Interviewer: The target is a polysaccharide deacetylase family protein from Acidimicrobiia: MYLTFDDGPHPVYTPQVLEVLSRHGARGTFFVIGSLAEQYPGIIQRINAEGHTVANHTWNHEALAGLPQEVFDDTVGRTQELLGARAASCLRPPYGSIDAFTRDWAAHHGLDIALWDVDPADWRRPPAAEIAQHIVDHARDGAVVLLHDGGGDRTQTVLALEAALQPLVASGFRFEPLCR

The starting design is a 70-residue minibinder: MTNRELLSEVIELAKRTGDYDEARDFLDDVAERESGDPTARYNVAQFRKLMVDARRDGMSAEDFADMLLR

Backbone model:
């Protein structure tokens, strides 16, 4: 399975997510906001050092469909340049907002577009048990799980990640980075 | 205004009021004040489209504010 985390790095929640992943021998992919990655380079370094991947989530969380090329280059291209050698070769468009230009631009720059299969809607901040149960109920080989480690109160996400990983690891699921 | 500044203000207005009206009025005001800036026009149009889609789907303004950060 693939655990993915949008909207970080966050100075509180990203470290908490990393600790839960480490306790369970799980690795994930972090789709980071470029402006936050610039502010917290030490967290980006830790994500990579602990065997996770960091990938592009635009500079300021822009929806990509319909953007002019120069604005697209500034938000996606600037983020990719900032991350440099630390970036995996994938892009997650905010809101899943995508058009033909986004696909063509990504292909020309060697970036895969990463959407998701399992959305527990942790951004709605339901009870942690509900988020965890949704992940467990939809667990299958190759499932891409959408979670968030930034952008708001992610207390429920951190608790749910712990609650979901314990039974999934016990059932023999492995958690590898989505992209490289 | 930048996309981050628009995002923060739309979220704050939607959460504080529990409806879409002040966030919509704010976006209309920014569109008028910054009509000569193509980047500002695209950023406002993005949030308007997300708001229209959320309202059509019956999403509350509080849930819309949370959705903007997914």
């Amino acid at each position: 399975m693939y655990l993915t985390f949008d909207d970080g790095p966050h100075p509180v929640y990203t470290p908490q997510v990393l600790e839960v992943l480490s306790r369970h021998g799980a690795r994930g992919t972090f789709f980071v906001i470029g402006s936050l990655a610039e502010q917290y380079p030490g967290i980006i370094q830790r994500i990579n050092a602990e065997g996770h991947t960091v990938a592009n989530h635009t500079w300021n969380h822009e929806a990509l469909a319909g953007l002019p090329q120069e604005v697209f280059d500034d938000t996606v291209g600037r983020t990719q340049e900032l991350l440099g050698a630390r970036a995996a070769s994938c892009l997650r468009p905010p809101y899943g907002s995508i058009d033909a230009f986004t696909r063509d631009w990504a292909a020309h720059h060697g970036l895969d577009i990463a959407l998701w299969d399992v959305d527990p809607a942790d951004w709605r901040r339901p009870p942690a048990a509900e988020i965890a149960q949704h992940i467990v109920d939809h667990a299958r080989d190759g499932a891409v799980v959408l979670l968030h480690d930034g952008g708001g109160d992610r207390t429920q996400t951190v608790l749910a990640l712990e609650a979901a990983l314990q039974p999934l690891v016990a059932s023999g699921f492995r958690f590898e980075p989505l992209c490289r | 205004m930048t996309n981050r500044e628009l995002l923060s203000e739309v979220i704050e207005l939607a959460k504080r009021t529990g409806d879409y009206d002040e966030a919509r009025d704010f976006l209309d005001d920014v569109a008028e004040r910054e009509s000569g800036d193509p980047t500002a026009r695209y950023n406002v149009a993005q949030f308007r489209k997300l708001m229209v889609d959320a309202r059509r789907d019956g999403m509350s303004a509080e849930d819309f504010a949370d959705m903007l950060l997914r």

How does it sit?

Designer: Every structure and binding effect here is a computed estimate that no experiment has checked. The binder's first helix lies near target Ser35, Asn60 and Glu62. Its third helix rests on the target loop from Ala63 to Pro68 and on Tyr95. Its fourth helix and tail meet target Tyr95, Trp123 and His148, with salt bridges to Arg124 and Arg125.

Interviewer: Take Y42E+L50V+L69F. Binder Tyr42 rests on target Gly66 and Pro68, Leu50 on target Tyr95, and Leu69 on target Gly151.

Designer: That mutant scores far below the starting design and has no reliable pose. Glutamate and valine may offer too little nonpolar surface, but the swaps cannot be judged separately.

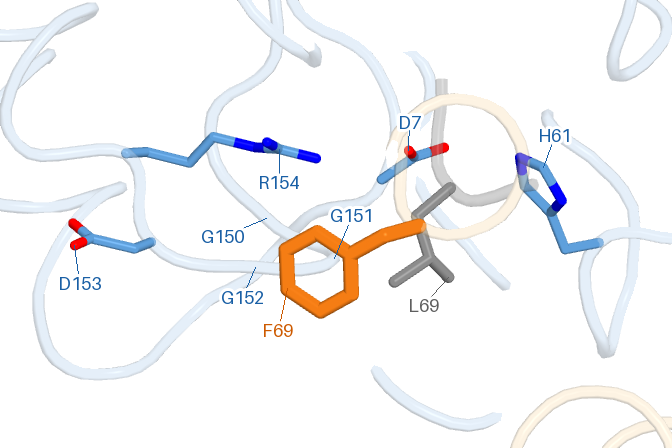
L69F overlaid on the earlier pose near target Asp7, His61 and Gly151, with the old side chain gray, the new one orange and target residues blue. Dashes in these pictures mark polar contacts in a single prediction; a bond that most other predictions lack is treated as absent in the text.

Interviewer: What about Y42I+Q46Y+M67V? Besides Tyr42, it replaces binder Gln46, against target Ala63, and binder Met67, against target Tyr95 and Trp123.

Designer: It comes out far behind the start in the prediction, and its placement is uncertain. Isoleucine and valine are shorter, branched and less suited to helices, which might contribute.

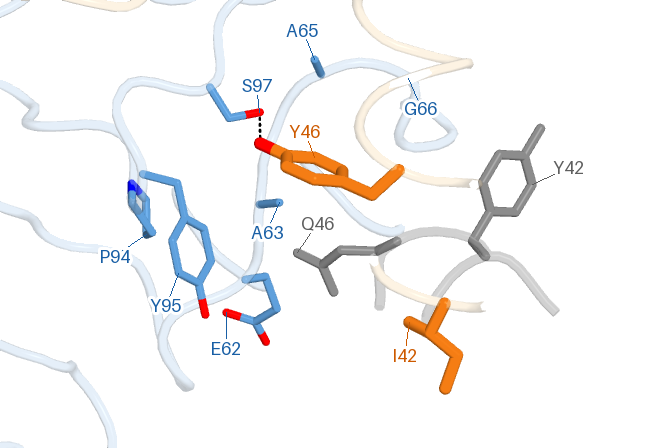
Q46Y and Y42I with target Ala63, Gly66 and Tyr95.

Interviewer: D63E+M67E changes binder Asp63, which pairs with target Arg124, along with that same Met67.

Designer: The pair is predicted to be deleterious, with no dependable pose. Glu63 keeps the negative charge, so I suspect Glu67, which puts a charge where methionine meets aromatic rings.

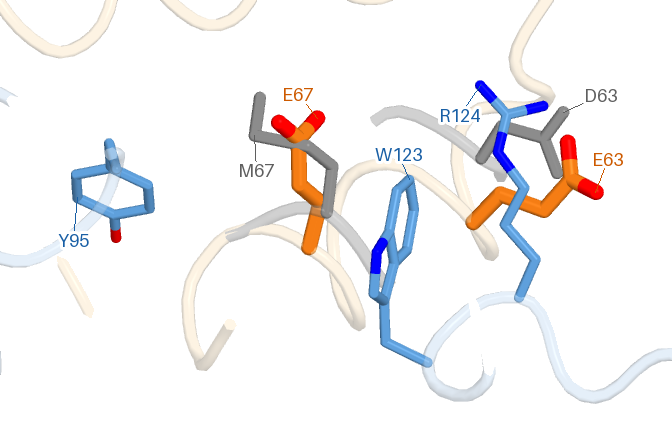
M67E and D63E with target Tyr95, Trp123 and Arg124.

Interviewer: In L7V+D66N, binder Leu7 only grazes target Asn60 and Tyr95, while binder Asp66 forms a salt bridge with target Arg125.

Designer: This scores below the start and cannot be placed with confidence. Asparagine cannot form that salt bridge, but valine could also weaken the first helix, so the cause stays open.

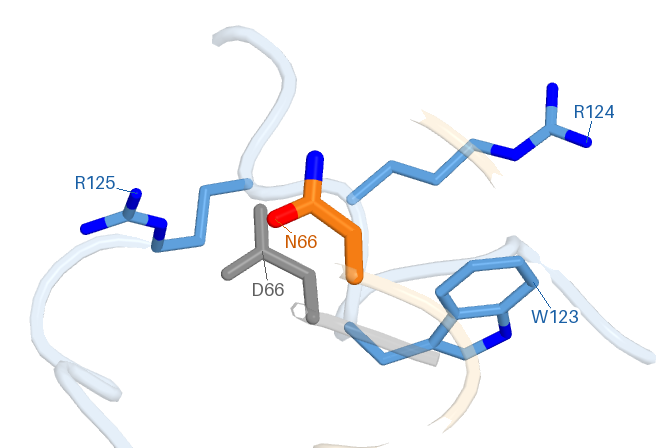
D66N with target Trp123, Arg124 and Arg125.

Interviewer: And L68M+L69H? Binder Leu68 leans on target Tyr95 and hydrogen-bonds to it through its backbone. Binder Leu69 touches target Gly151 and makes a backbone bond to target Arg154.

Designer: The mutant falls far behind in the prediction, without a trustworthy pose. A more flexible side chain beside a more polar one may seat this helix end poorly.

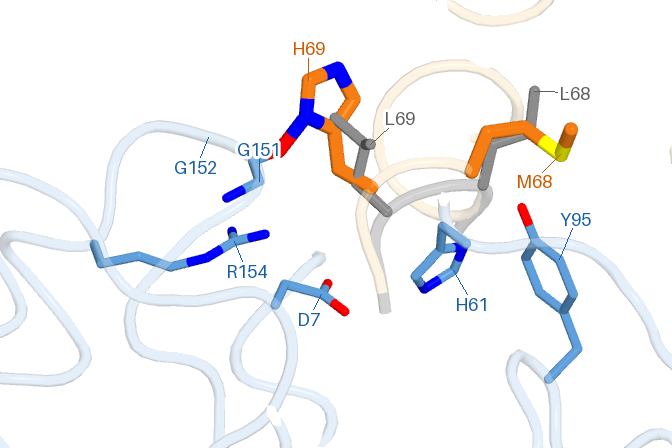
L69H and L68M with target His61, Tyr95 and Gly151.

Interviewer: How does Y42D fare alone, replacing the binder ring on target Gly66 and Pro68?

Designer: It is predicted to be strongly deleterious, and the pose becomes uncertain. Here the effect belongs to one swap. Glycine and proline offer a surface that a broad ring can cover, and a short, charged aspartate probably cannot.

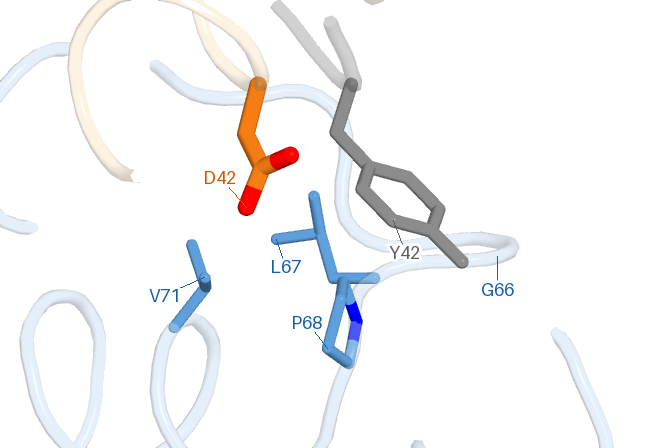
Y42D with target Gly66, Leu67, Pro68 and Val71.

Interviewer: Q46M+L50F alters the binder residues lying against target Ala63 and Tyr95, respectively.

Designer: It scores far below the start, with no convincing placement. Phenylalanine might crowd the site, or glutamine's polar end might matter. Extra hydrophobicity is evidently not enough.

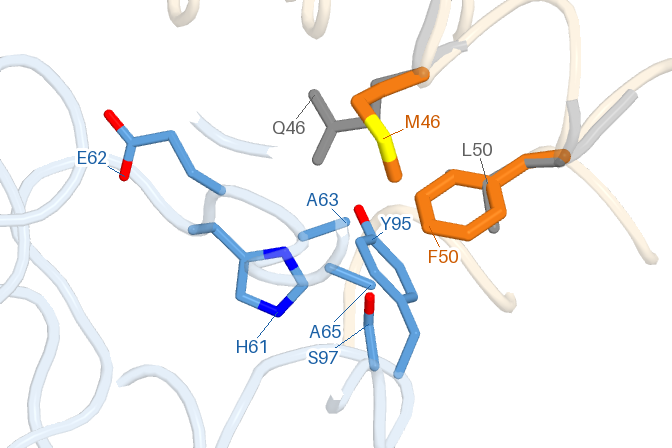
Q46M and L50F overlaid on the earlier pose near target Ala63 and Tyr95.

Interviewer: Consider M67Y+R70M. Binder Met67 touches target Tyr95 and Trp123. Binder Arg70 lies against target Trp123 and His148, its backbone bonded to target His61.

Designer: This comes out ahead in the prediction and becomes the running best. Tyr67 keeps methionine's partners, while Met70 retains arginine's contacts and adds target Tyr95 and Trp116. A ring and a flexible nonpolar chain plausibly suit this aromatic cluster, though the credit is shared.

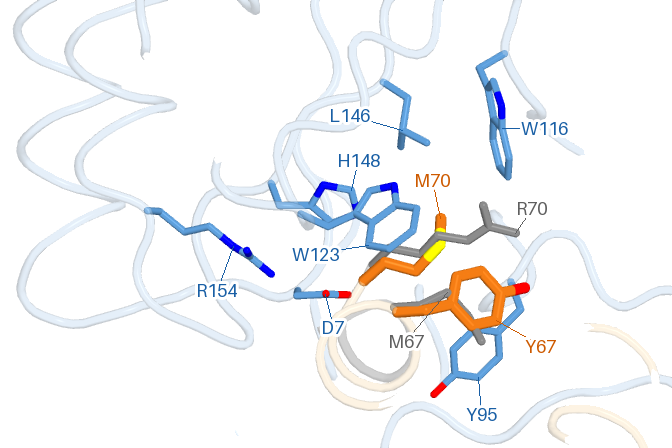
R70M and M67Y with target Tyr95, Trp116, Trp123 and His148.

Interviewer: What does N43Y do on that background? Binder Asn43 has no consistent contact with the target.

Designer: It scores far above the running best and is carried forward. Tyr43 packs against target Glu62 and Val71. The larger side chain apparently spans a gap that asparagine leaves open, extending the third helix's contact surface.

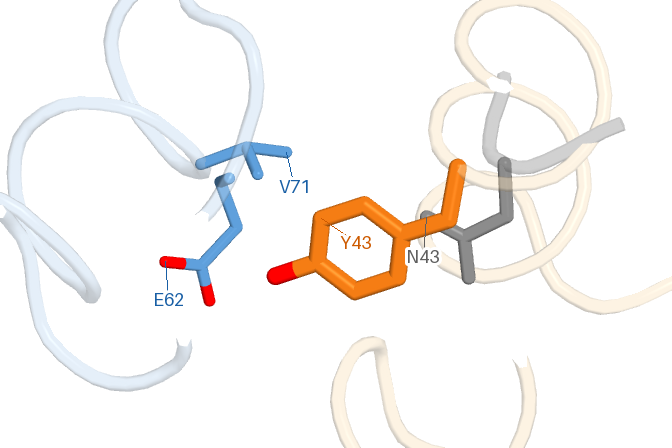
N43Y with target Glu62 and Val71.

Interviewer: T2N+L69W changes binder Thr2, which just brushes target Asn60, and binder Leu69, whose side chain rests on target Gly151.

Designer: Together they are predicted to be beneficial, and both stay. Asn2 remains marginal, but Trp69 reaches target Asp7, Ile33 and His61 as well as Gly151, and hydrogen-bonds to the Gly151 backbone. Binder Met70 loses touch with target Tyr95. The indole, offering both bulk and a donor, is the likelier contributor, although it is not tested alone.

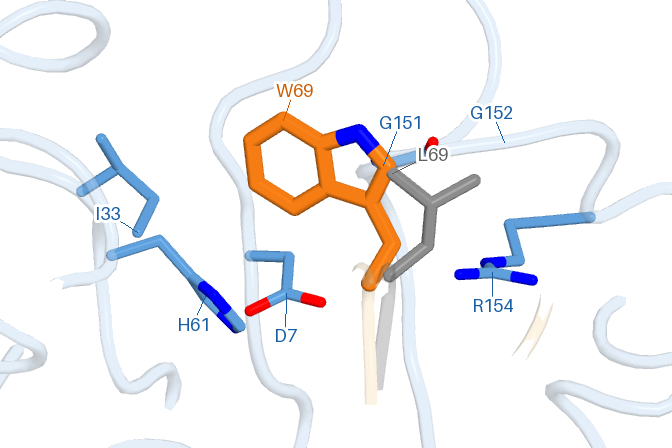
L69W with target Asp7, Ile33, His61 and Gly151.

Interviewer: How about Q46H? Binder Gln46 now touches target Ala63 and hydrogen-bonds to the backbone of target Ala65.

Designer: It is predicted to be about neutral, so glutamine stays. His46 keeps the Ala63 contact but loses the bond, while binder Tyr42 picks up target Leu67. Either these offset each other or that bond matters little.

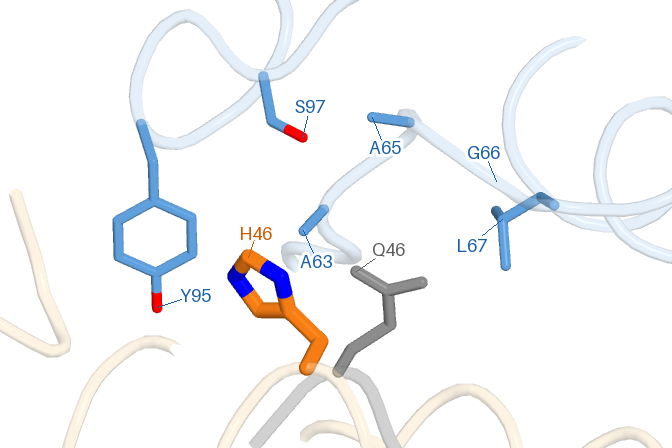
Q46H with target Ala63, Ala65 and Gly66.

Interviewer: W69L+M70R restores the original ending. It replaces binder Trp69, amid target Asp7, Ile33, His61 and Gly151, and binder Met70, against target Trp116 and Trp123.

Designer: The mutant scores below the running best. Leu69 packs only against Gly151 and lacks the indole's hydrogen bond. Arg70 actually gains contacts, including a salt bridge to target Asp119. Those may not repay the loss of tryptophan, or the cost of drawing a charge out of water.

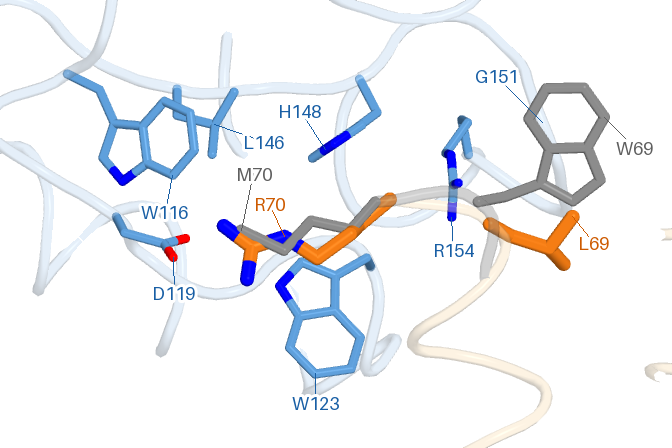
M70R and W69L with target Trp116, Asp119, Trp123 and Gly151.

Interviewer: M59F affects a binder loop, where Met59 makes only glancing contact with target Trp123 and Arg124.

Designer: It comes out behind in the prediction. Phe59 does pack against both residues, so the contacts do not explain the result. Perhaps methionine fits the binder's own fold better.

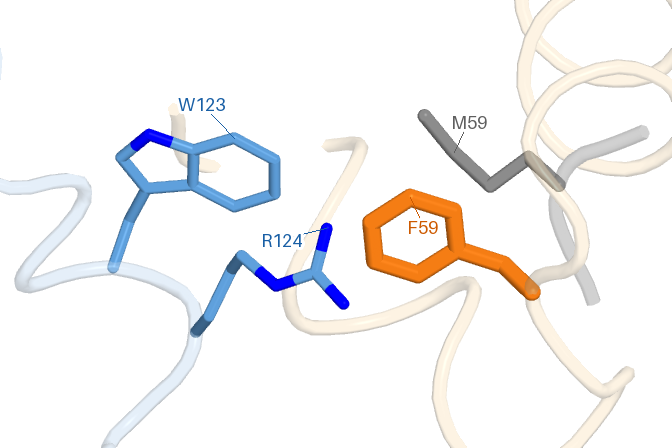
M59F with target Trp123 and Arg124.

Interviewer: Take Y42F+L50F+L68V. Binder Tyr42 touches target Pro68, Leu50 touches target Tyr95, and the Leu68 backbone bonds to target His61 and Tyr95.

Designer: This is predicted to be highly deleterious. Phe42 covers target Gly66 through Pro68, and Phe50 still meets Tyr95, but Val68 loses the His61 bond. Despite some gains elsewhere, binder Tyr43, Gln46 and Tyr67 lose their packing with target Val71, Ala63 and Tyr95, respectively. That suggests a shifted fit, with no single swap identifiable as the cause.

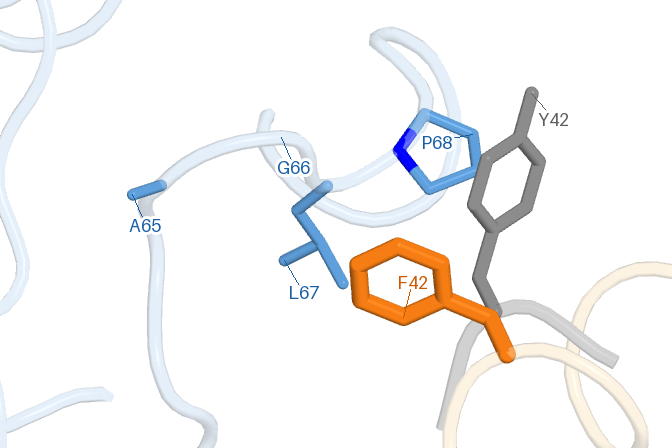
Y42F with target Gly66, Leu67 and Pro68.

Interviewer: In R4Y+D66K, binder Arg4 hydrogen-bonds to target Ser35 and touches Leu36 and Asn60. Binder Asp66 lies against target Trp123 and pairs with Arg125.

Designer: It scores about level, leaving the running best unchanged. Tyr4 keeps only Asn60. Lys66 puts a positive charge near Arg125, yet packs along target Trp123 through Arg125 and bonds to the Arg124 backbone. Binder Lys15 also loses its like-charge approach to Arg125. These changes may compensate, and the salt bridge seems replaceable here.

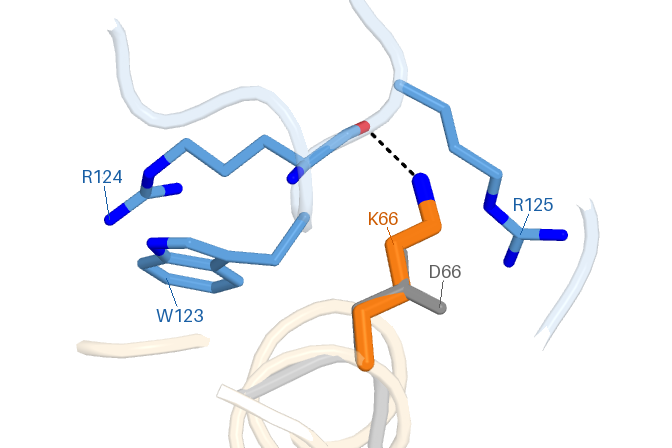
D66K with target Trp123, Arg124 and Arg125.

Interviewer: What of R4L+L7Q+D63E? Binder Arg4 has those same partners, Leu7 skims target His61 and Tyr95, and Asp63 pairs with target Arg124.

Designer: The mutant comes out ahead in the prediction and becomes the running best. Leu4 touches only Asn60, Gln7 hydrogen-bonds to His61, and Glu63 preserves the salt bridge. Binder Tyr42 gains bonds to the backbone of target Ala63 and Ala65, while binder Gln46 loses its Ala65 bond, Tyr43 leaves target Val71 and Tyr67 leaves target Tyr95. The new polar contacts may explain the gain, but no swap is isolated.

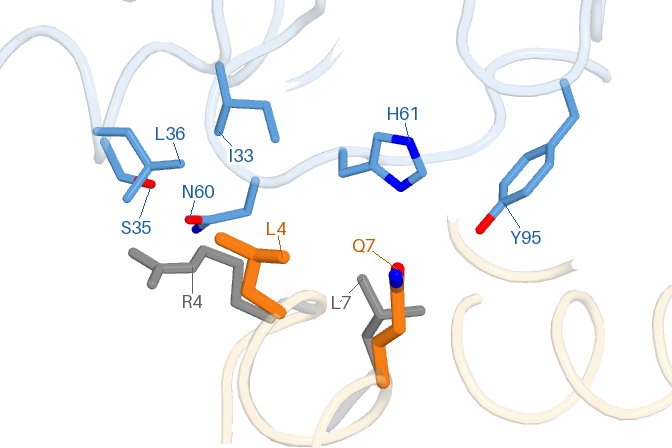
R4L and L7Q with target Ser35, Leu36, Asn60 and His61.

Interviewer: And L4F+L68P? Binder Leu4 rests on target Asn60, and the backbone of binder Leu68 bonds to target Tyr95.

Designer: It scores far below the running best. Phe4 adds target Leu36 and Pro68 keeps the Tyr95 bond, but binder Gln7 loses target His61 and binder Asn2 loses target Asn60. Proline may distort the fourth helix, or phenylalanine may displace the first.

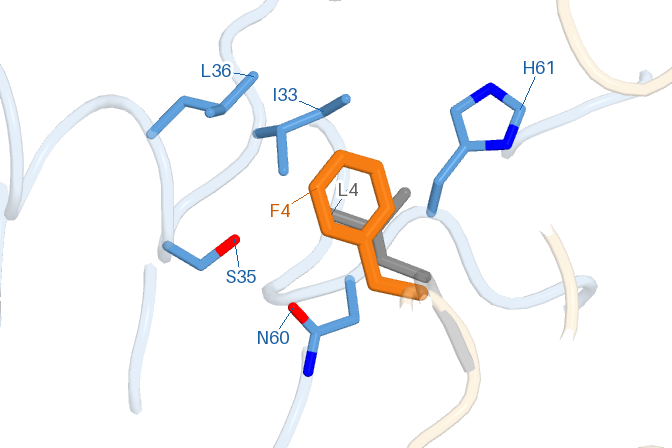
L4F with target Ile33, Leu36, Asn60 and His61.

Interviewer: Which design is best overall?

Designer: The one carrying T2N+R4L+L7Q+N43Y+D63E+M67Y+L69W+R70M. It scores far above the start, with a confidently predicted interface: MNNLELQSEVIELAKRTGDYDEARDFLDDVAERESGDPTARYYVAQFRKLMVDARRDGMSAEEFADYLWM

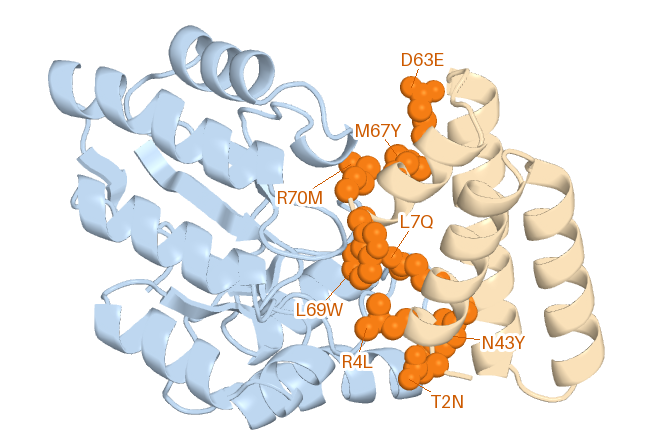
The final complex, with the target pale blue, the binder pale orange and side chains that differ from the start as orange spheres.

Interviewer: What does this target want from a binder?

Designer: The predictions favor tyrosines at binder positions 42 and 43, covering the target loop from Glu62 to Pro68. These have the clearest support from single swaps. At the binder's end, they favor Tyr67 against target Trp123, Trp69 among target Asp7, Ile33, His61 and Gly151, and Met70 against target Tyr95 and Trp123, though that evidence comes from paired swaps.

Around those, the favored design has Gln7 bonding to target His61, and acidic residues at binder positions 63 and 66 facing target Arg124 and Arg125. Binder position 46 accepts glutamine or histidine, and position 66 tolerates lysine in one combination.

The predictions argue against aspartate at binder position 42 and phenylalanine at 59. Leucine is the safer choice at binder positions 50 and 68, since every mutant altering either scores far lower, always with other swaps present. Added bulk or a new salt bridge does not by itself ensure better predicted binding.